The starting design is a nanobody modelled against a GIY-YIG domain-containing protein from Alphaproteobacteria.

Target sequence: MKPGYVYILTNKPGGVLYIGVTSDLSQRIAQHRSRAVPGFTRDYNCERLVWCERFDSIEDARTFEHRMKKWNRAWKVARIEERNPDWRDLFEDGLMP

Starting nanobody: EVQLVESGGGLVQPGGSLTLSCAASGFAVNSLDMAWYRQAPGKKRELVAGISYDGNLVYMDSVKGRFTISRDNAKNSVYLQMNSLRAEDTAVYYCAAFDLVRGQEVFYWGQGTLVTVSS

Folding the sequences together gives this model.
């Protein structure tokens, strides 16, 4: 099975949050940062990767992503800050799994 | 008026179990997102577990597999079953409810119940 990744982008620490899912995290984040993906992330400059998690399959990742999108903001922020209290850019800092 | 009253805290040995209860009034527990938070001395209050209005569950990594959040709509209550307790679980545990008012979260807090894990 190919792994899947759920990820959270933001425009700044404490900023707006975008949740996505992909089978290739590095490629997808590079696409967002190049602004090649039209929509919310391009319109709101959501390029900073602040959280991600690997799942055994893309189907598991999609299920988790769907559930996470329904969380209130405080729970999303708590998940980010548990592993990344300073809201570091995981892509720029080479901290992606 | 929204009120949340926690109970069930106490002293327990490492490896032990406790069940915390949160009795809610002023709203139905299945109408808002409900959560347990905890605060150890000198530390920030942190999320432990949550149950969304539609039943979606959240657990922080530190408690996953050991704690279970649940609710009973008939008793208008939320519970936290805590198993395999460790010294680092010692904290005041707070029940919380979240309402979303046009892009802003409104938080309601209980008074807290103390859990002490010590031999």
């Amino acid at each position: 099975m190919k792994p899947g990744y759920v990820y959270i982008l933001t425009n700044k620490p404490g900023g707006v949050l975008y949740i996505g899912v992909t089978s290739d995290l590095s490629q997808r984040i590079a696409q967002h940062r190049s602004r090649a993906v039209p929509g919310f992330t391009r319109d709101y400059n959501c390029e900073r990767l602040v959280w991600c998690e690997r799942f055994d399959s893309i189907e598991d990742a999609r299920t988790f992503e769907h559930r996470m999108k329904k969380w209130n903001r405080a729970w999303k922020v708590a998940r980010i800050e548990e592993r990344n209290p300073d809201w570091r850019d995981l892509f720029e800092d080479g901290l992606m799994p | 008026e929204v009120q949340l009253v926690e109970s069930g805290g106490g002293l327990v040995q490492p490896g032990g179990s406790l069940t915390l209860s949160c009795a809610a009034s002023g709203f139905a527990v299945n109408s808002l997102d409900m959560a347990w938070y905890r605060q150890a001395p000198g530390k920030k209050r942190e999320l432990v577990a949550g149950i969304s209005y539609d039943g979606n569950l959240v657990y922080m990594d530190s408690v996953k597999g050991r704690f279970t959040i649940s609710r009973d709509n008939a008793k208008n209550s939320v519970y936290l079953q805590m198993n395999s307790l460790r010294a680092e679980d010692t904290a005041v545990y707070y029940c919380a409810a979240f309402d979303l008012v046009r892009g802003q979260e409104v938080f309601y807090w209980g008074q807290g119940t103390l859990v002490t894990v010590s031999s």

All structures and effects described here come from computational prediction of the interface, not from measurement. Residues are numbered sequentially along each chain, without an antibody scheme.

The nanobody sits on a mostly helical stretch of the target from Arg67 to Arg83, with Trp71 and Asn72 in a loop. Every residue cited in that range is the target's, and every replacement is the binder's. Side chains from the framework and all three binding loops (CDRs) gather around Trp75. Binder Asp54 and Asp61 form salt bridges with Lys70 and Arg83, respectively. Each variant is built from and compared with the working design, the best found up to that point.

## Variant 1

Ser52Leu enlarges a CDR2 residue that only grazes target Trp75. Predicted affinity falls, and the starting design stays. The variant has no reliable placement, so contacts cannot explain why leucine fares poorly in this background.

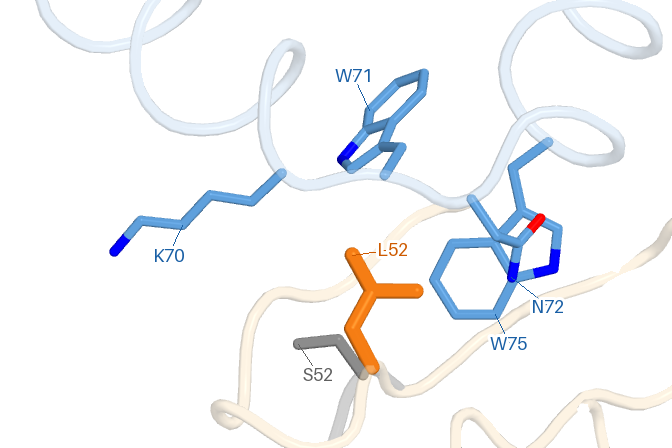
Ser52Leu overlaid on the earlier pose, with the old side chain gray, the new one orange and target Lys70, Trp71, Asn72 and Trp75 blue. The close-ups each come from a single predicted structure, whose polar contacts are dashed; the text follows the consensus of the predictions, so the two can differ.

## Variant 2

Asn56Tyr replaces a CDR2 amide that rests against target Arg67 and hydrogen-bonds to its backbone. The modelled interaction gets stronger, and this becomes the working design. Tyr56 lies against both Arg67 and Trp71, and the broader aromatic contact probably outweighs the loss of the hydrogen bond and of binder Asp54's salt bridge to Lys70.

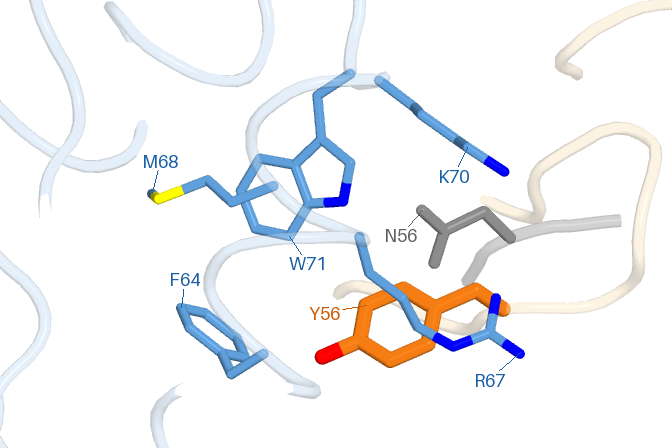
Asn56Tyr beside target Arg67, Lys70 and Trp71.

## Variant 3

Asp33Ser shortens a CDR1 residue that hydrogen-bonds to target Asn72 and touches Trp75. Predicted affinity falls sharply, and no dependable binding mode emerges. Serine may lack the reach and charge that suit aspartate to this spot.

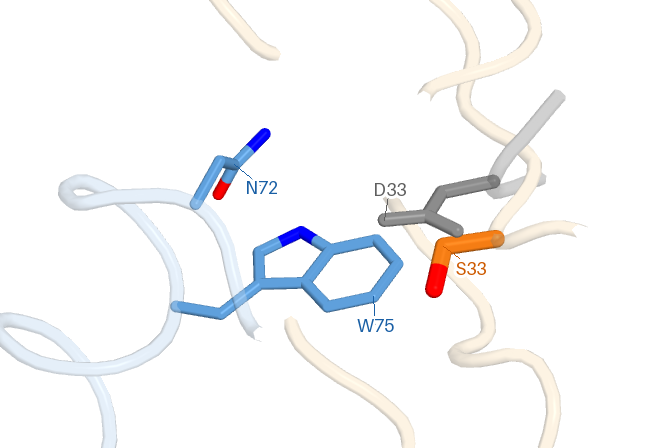
Asp33Ser with target Asn72 and Trp75.

## Variant 4

Gly50Tyr + Tyr56Met + Val58Leu alters CDR2, where Gly50 skims target Trp75, Tyr56 meets Arg67 and Trp71, and Val58 touches both tryptophans. The result is a large predicted loss, with the pose uncertain. Added bulk near Trp75 or removal of the ring at 56 could be responsible.

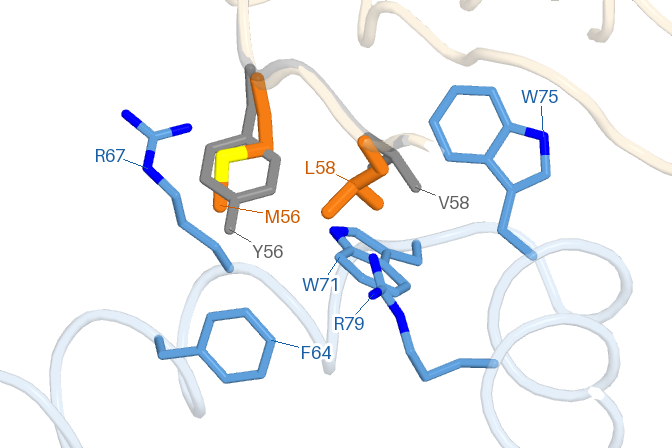
Tyr56Met and Val58Leu overlaid on the earlier pose, near target Arg67, Trp71 and Trp75.

## Variant 5

Val58Gly removes the side chain lying against target Trp71 and Trp75. This variant is predicted to bind far more weakly and cannot be placed with confidence. Glycine probably leaves a hydrophobic gap and loosens the backbone.

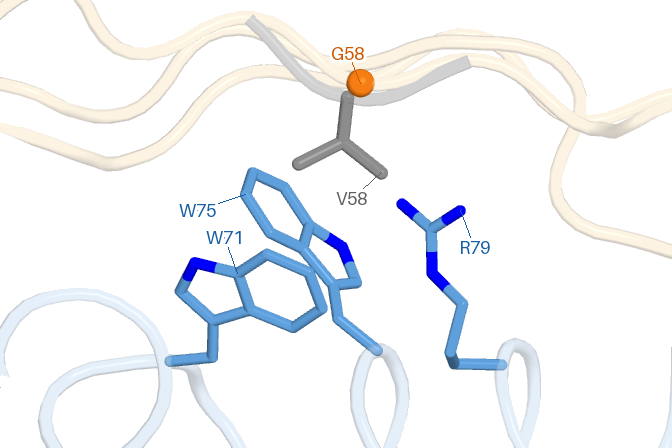
Val58Gly on the earlier pose, with target Trp71, Trp75 and Arg79.

## Variant 6

Ser52Trp + Tyr56Asp puts a large ring where serine brushes target Trp75, and an acid where tyrosine contacts Arg67 and Trp71. The modelled interaction gets much weaker, leaving the geometry unresolved. Tryptophan may be too big here, although its effect is not isolated.

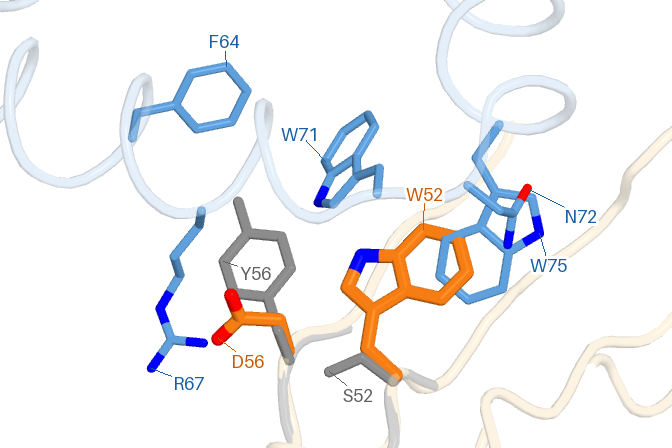
Ser52Trp + Tyr56Asp on the earlier pose, beside target Arg67, Trp71 and Trp75.

## Variant 7

Tyr56Gln + Glu105Asp exchanges the ring against target Arg67 and Trp71 for an amide and shortens a CDR3 acid that hardly reaches Arg73. It scores far below the working design and has no trustworthy pose. Lost aromatic packing and reduced reach are both plausible causes.

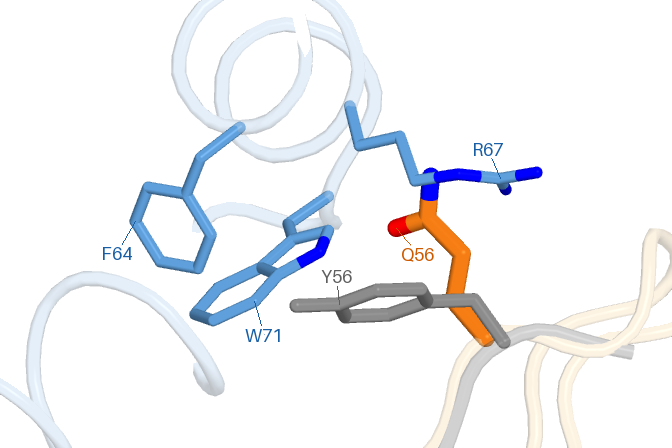
Tyr56Gln superposed on the earlier pose, with target Phe64, Arg67 and Trp71.

## Variant 8

Tyr56Asn + Leu100Asp restores the original residue beside target Arg67 and Trp71 and adds charge at a CDR3 position without persistent target contact. Predicted affinity falls, and the placement is uncertain. This agrees with the earlier preference for tyrosine over asparagine, though Asp100 may contribute.

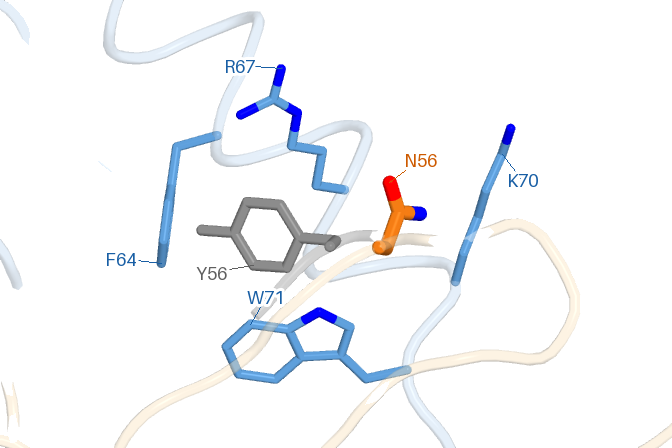
Tyr56Asn near target Arg67, Lys70 and Trp71.

## Variant 9

Ala35Val + Val58Leu enlarges residues that contact target Trp75, with Val58 also touching Trp71. A large predicted loss follows, without a convincing pose. Both side chains remain hydrophobic, which suggests a problem of size or shape.

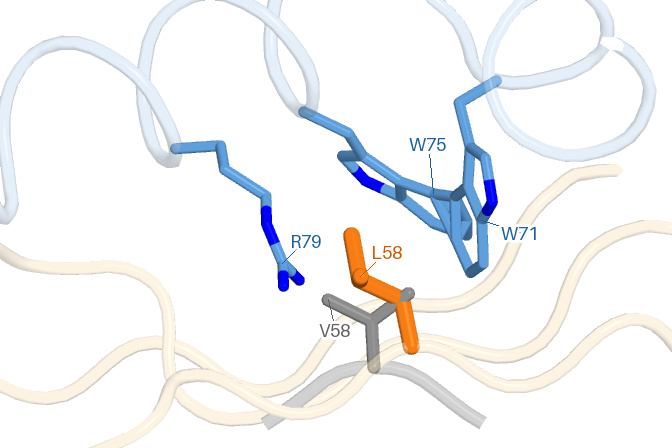
Val58Leu with target Trp71, Trp75 and Arg79.

## Variant 10

Phe107Met swaps a CDR3 ring resting on target Ala74 for a flexible chain. Predicted affinity rises, and Met107 joins Tyr56 in the working design. Methionine makes no lasting target contact itself, but binder Lys44 gains a salt bridge to Glu81, Ser52 settles against Trp75, and Phe98 reaches Ala74. The benefit may come from a small resettling of the nanobody.

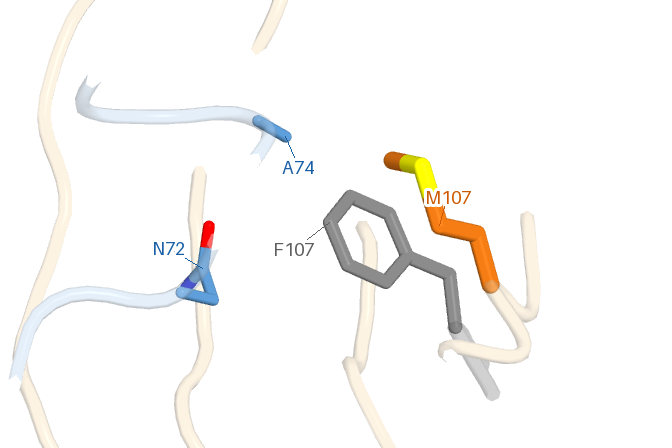
Phe107Met beside target Asn72 and Ala74.

## Variant 11

Tyr56Asp + Phe98Ile replaces the ring against target Arg67 and Trp71 and a CDR3 ring against Asn72, Ala74 and Trp75. The variant is predicted to bind more tightly, and both replacements are kept.

Asp56 forms a salt bridge with Arg67, which binder Asp54 gives up, and hydrogen-bonds to Trp71. Ile98 still touches Asn72 and Trp75. Charge pairing plausibly substitutes for aromatic packing, but neither replacement can be credited alone. Evidently Asp56, also present in variant 6, can be accommodated.

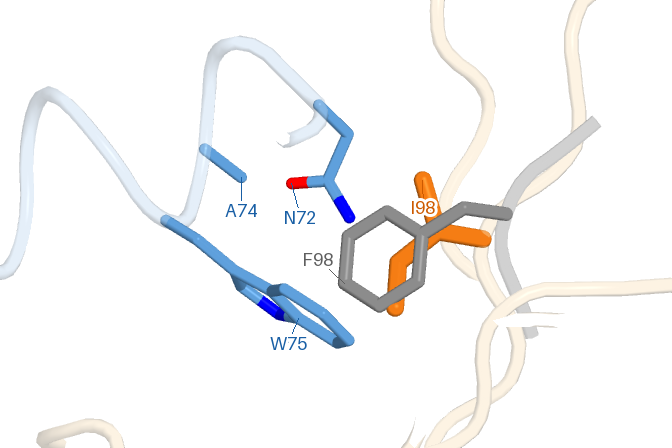
Phe98Ile with target Asn72, Ala74 and Trp75.

## Variant 12

Glu105Arg reverses the charge of a residue that now touches target Asn72 and Arg73 and hydrogen-bonds to the backbone of Arg73 and Ala74. Predicted affinity falls steeply, and no reliable pose remains. A carboxylate suits the exposed backbone NH groups at the start of a helix, whereas arginine probably forfeits those bonds and repels Arg73.

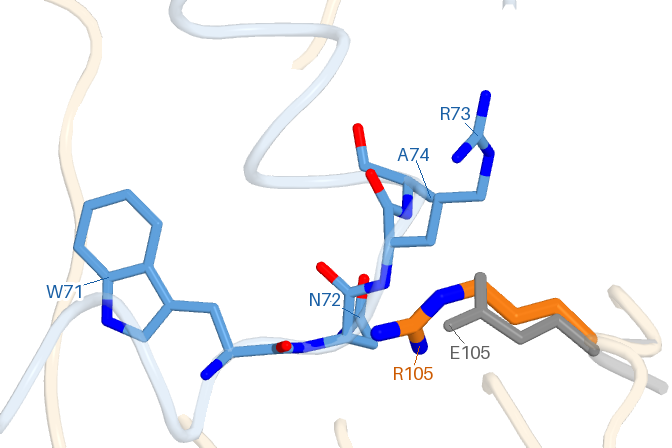
Glu105Arg on the earlier pose, near target Asn72, Arg73 and Ala74.

## Variant 13

Asp33Asn + Gln104Arg + Glu105Asp neutralizes the acid at target Asn72 and Trp75, adds positive charge at a position without stable contact, and shortens the acid bonded to the backbone of Arg73 and Ala74. The modelled interaction gets much weaker.

Asn33 keeps the old contacts, and Arg104 gains none. Asp105 bonds to Asn72 and the Ala74 backbone but loses Arg73, while binder Ser52 loses its packing against Trp75. Shorter reach or a less negative charge facing this basic site may explain the result.

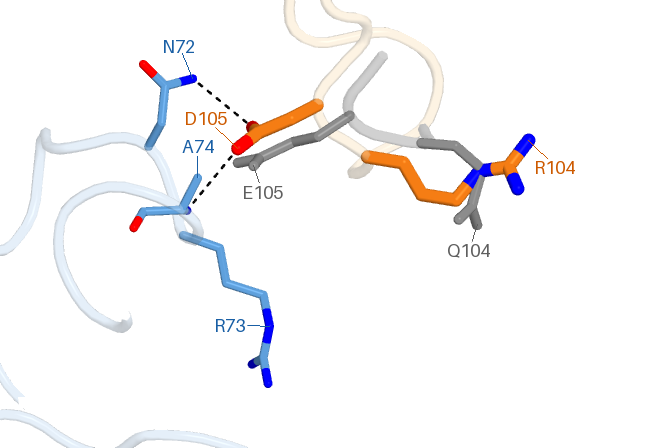
Gln104Arg and Glu105Asp with target Asn72, Arg73 and Ala74.

## Variant 14

Asp33Phe + Ala35Gly + Val58Ile reshapes the surface around target Trp75, where Asp33 also bonds to Asn72 and Val58 meets Trp71. The predicted loss is large and the binding mode unclear. Phenylalanine cannot make aspartate's hydrogen bond, though altered packing at 35 and 58 could matter too.

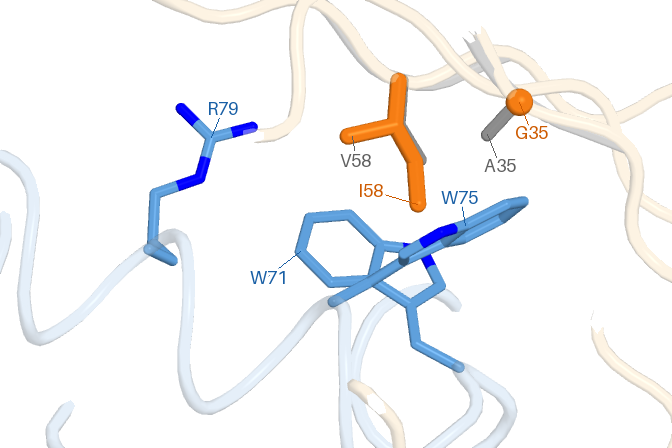
Ala35Gly and Val58Ile overlaid on the earlier pose, with target Trp71, Trp75 and Arg79.

## Variant 15

Ser52Leu + Tyr53Arg + Met107Phe enlarges the serine against target Trp75 and changes two residues lacking steady contact. Predicted affinity rises, and all three replacements are carried forward.

Leu52 spans Lys70, Trp71 and Trp75, Phe107 returns to Ala74, and Arg53 finds no lasting partner. Binder Asp56 trades its Trp71 hydrogen bond for a salt bridge to Lys70. Binder Tyr37 gains a hydrogen bond to Trp75, and the backbone of Ser62 gains one to Glu82. Leucine's wider packing may help, but alone it gives a predicted loss in variant 1, so any benefit likely depends on the surrounding replacements.

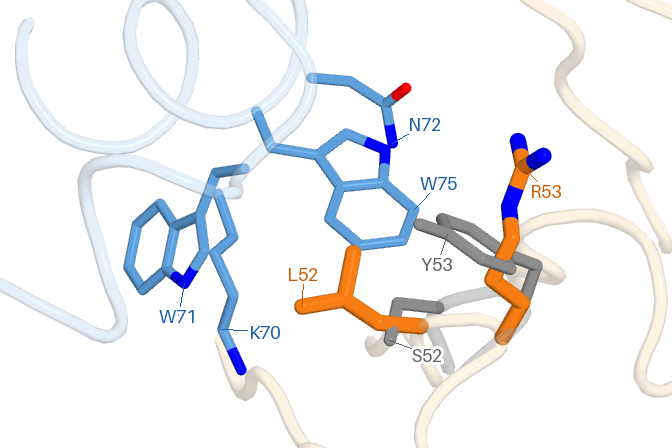
Ser52Leu and Tyr53Arg beside target Lys70, Trp71 and Trp75.

## Variant 16

Ile51Leu moves the branch point of a CDR2 residue in marginal contact with target Trp75. Predicted affinity is essentially unchanged, and the working design keeps isoleucine. Leucine's contact is equally marginal, which probably explains the indifference.

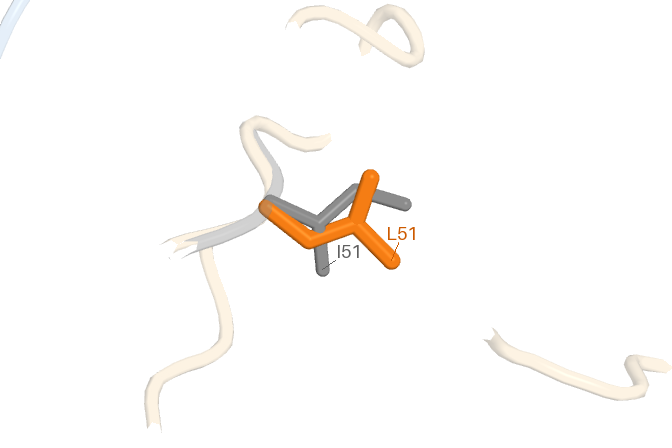
Ile51Leu, with no target residue near enough to draw.

## Variant 17

Ala35Leu + Ile98Leu enlarges the alanine against target Trp75 and reshapes the residue touching Asn72 and Trp75. The variant scores far below the working design, with no secure placement. Crowding at 35 would fit variant 9, but neither variant isolates it.

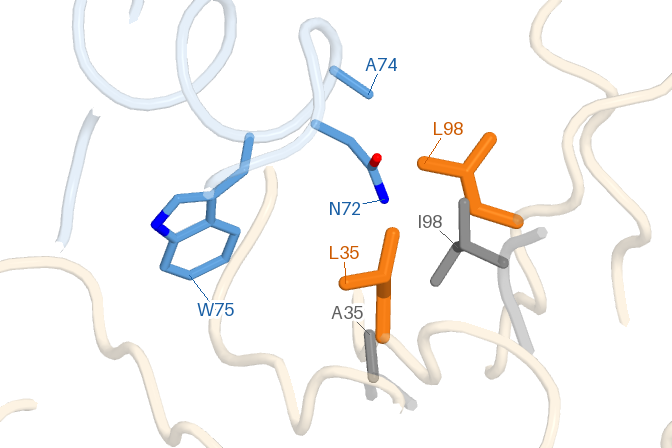
Ala35Leu + Ile98Leu near target Asn72, Ala74 and Trp75.

## Variant 18

Ala35Met + Asp56Asn lengthens the same alanine at target Trp75 and neutralizes the acid paired with Arg67 and Lys70. It is predicted to bind far more weakly, and its pose is uncertain. Crowding, lost salt bridges or both may be at work.

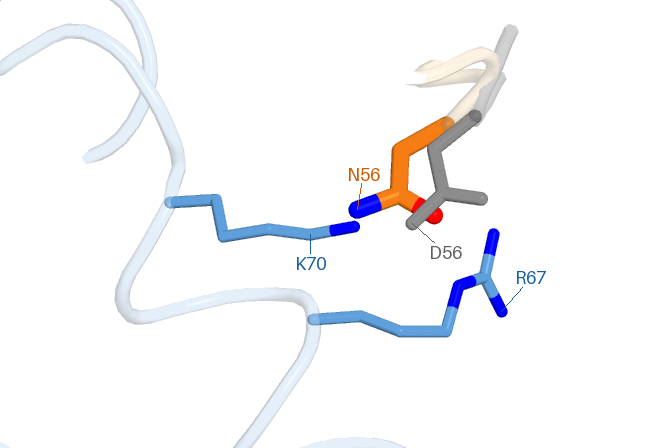
Asp56Asn on the earlier pose, with target Arg67 and Lys70.

## The final design

The best design is variant 15, which differs from the start by Ser52Leu + Tyr53Arg + Asn56Asp + Phe98Ile. It shows a large predicted gain over the starting design, and its interface is modelled with confidence.

Final sequence: EVQLVESGGGLVQPGGSLTLSCAASGFAVNSLDMAWYRQAPGKKRELVAGILRDGDLVYMDSVKGRFTISRDNAKNSVYLQMNSLRAEDTAVYYCAAIDLVRGQEVFYWGQGTLVTVSS

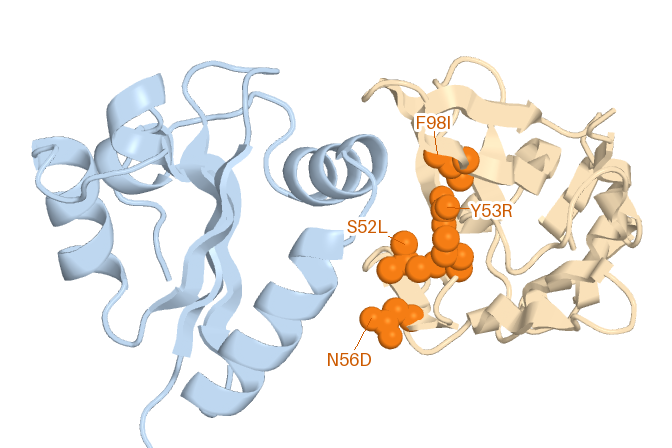
The final complex, with the target pale blue, the binder pale orange and side chains that differ from the start as orange spheres.

## What the target wants from a binder

The predictions favor a close, largely hydrophobic fit around target Trp75 and Trp71. The binder supplies it with a small Ala35, a compact Val58, and aliphatic Leu47, Leu52 and Ile98, although the last two appear in predicted gains only alongside other replacements.

Around this core, the predictions favor acids: Asp33 at target Asn72, Glu105 with the length to reach the backbone of Arg73 and Ala74, and Asp54 and Asp56 facing the basic patch of Arg67 and Lys70. Tyrosine is an alternative at 56, using packing in place of charge. Binder Lys44 and residues 59 to 62 extend the interface along the target helix, while positions 51 and 107 accept more than one hydrophobic side chain.

The predictions disfavor serine at 33, glycine at 58 and arginine at 105, each a large loss by itself. Combined replacements also caution, less directly, against changing Ala35, enlarging Val58, placing bulky rings at 50 or 52, and neutralizing or shortening the interface acids.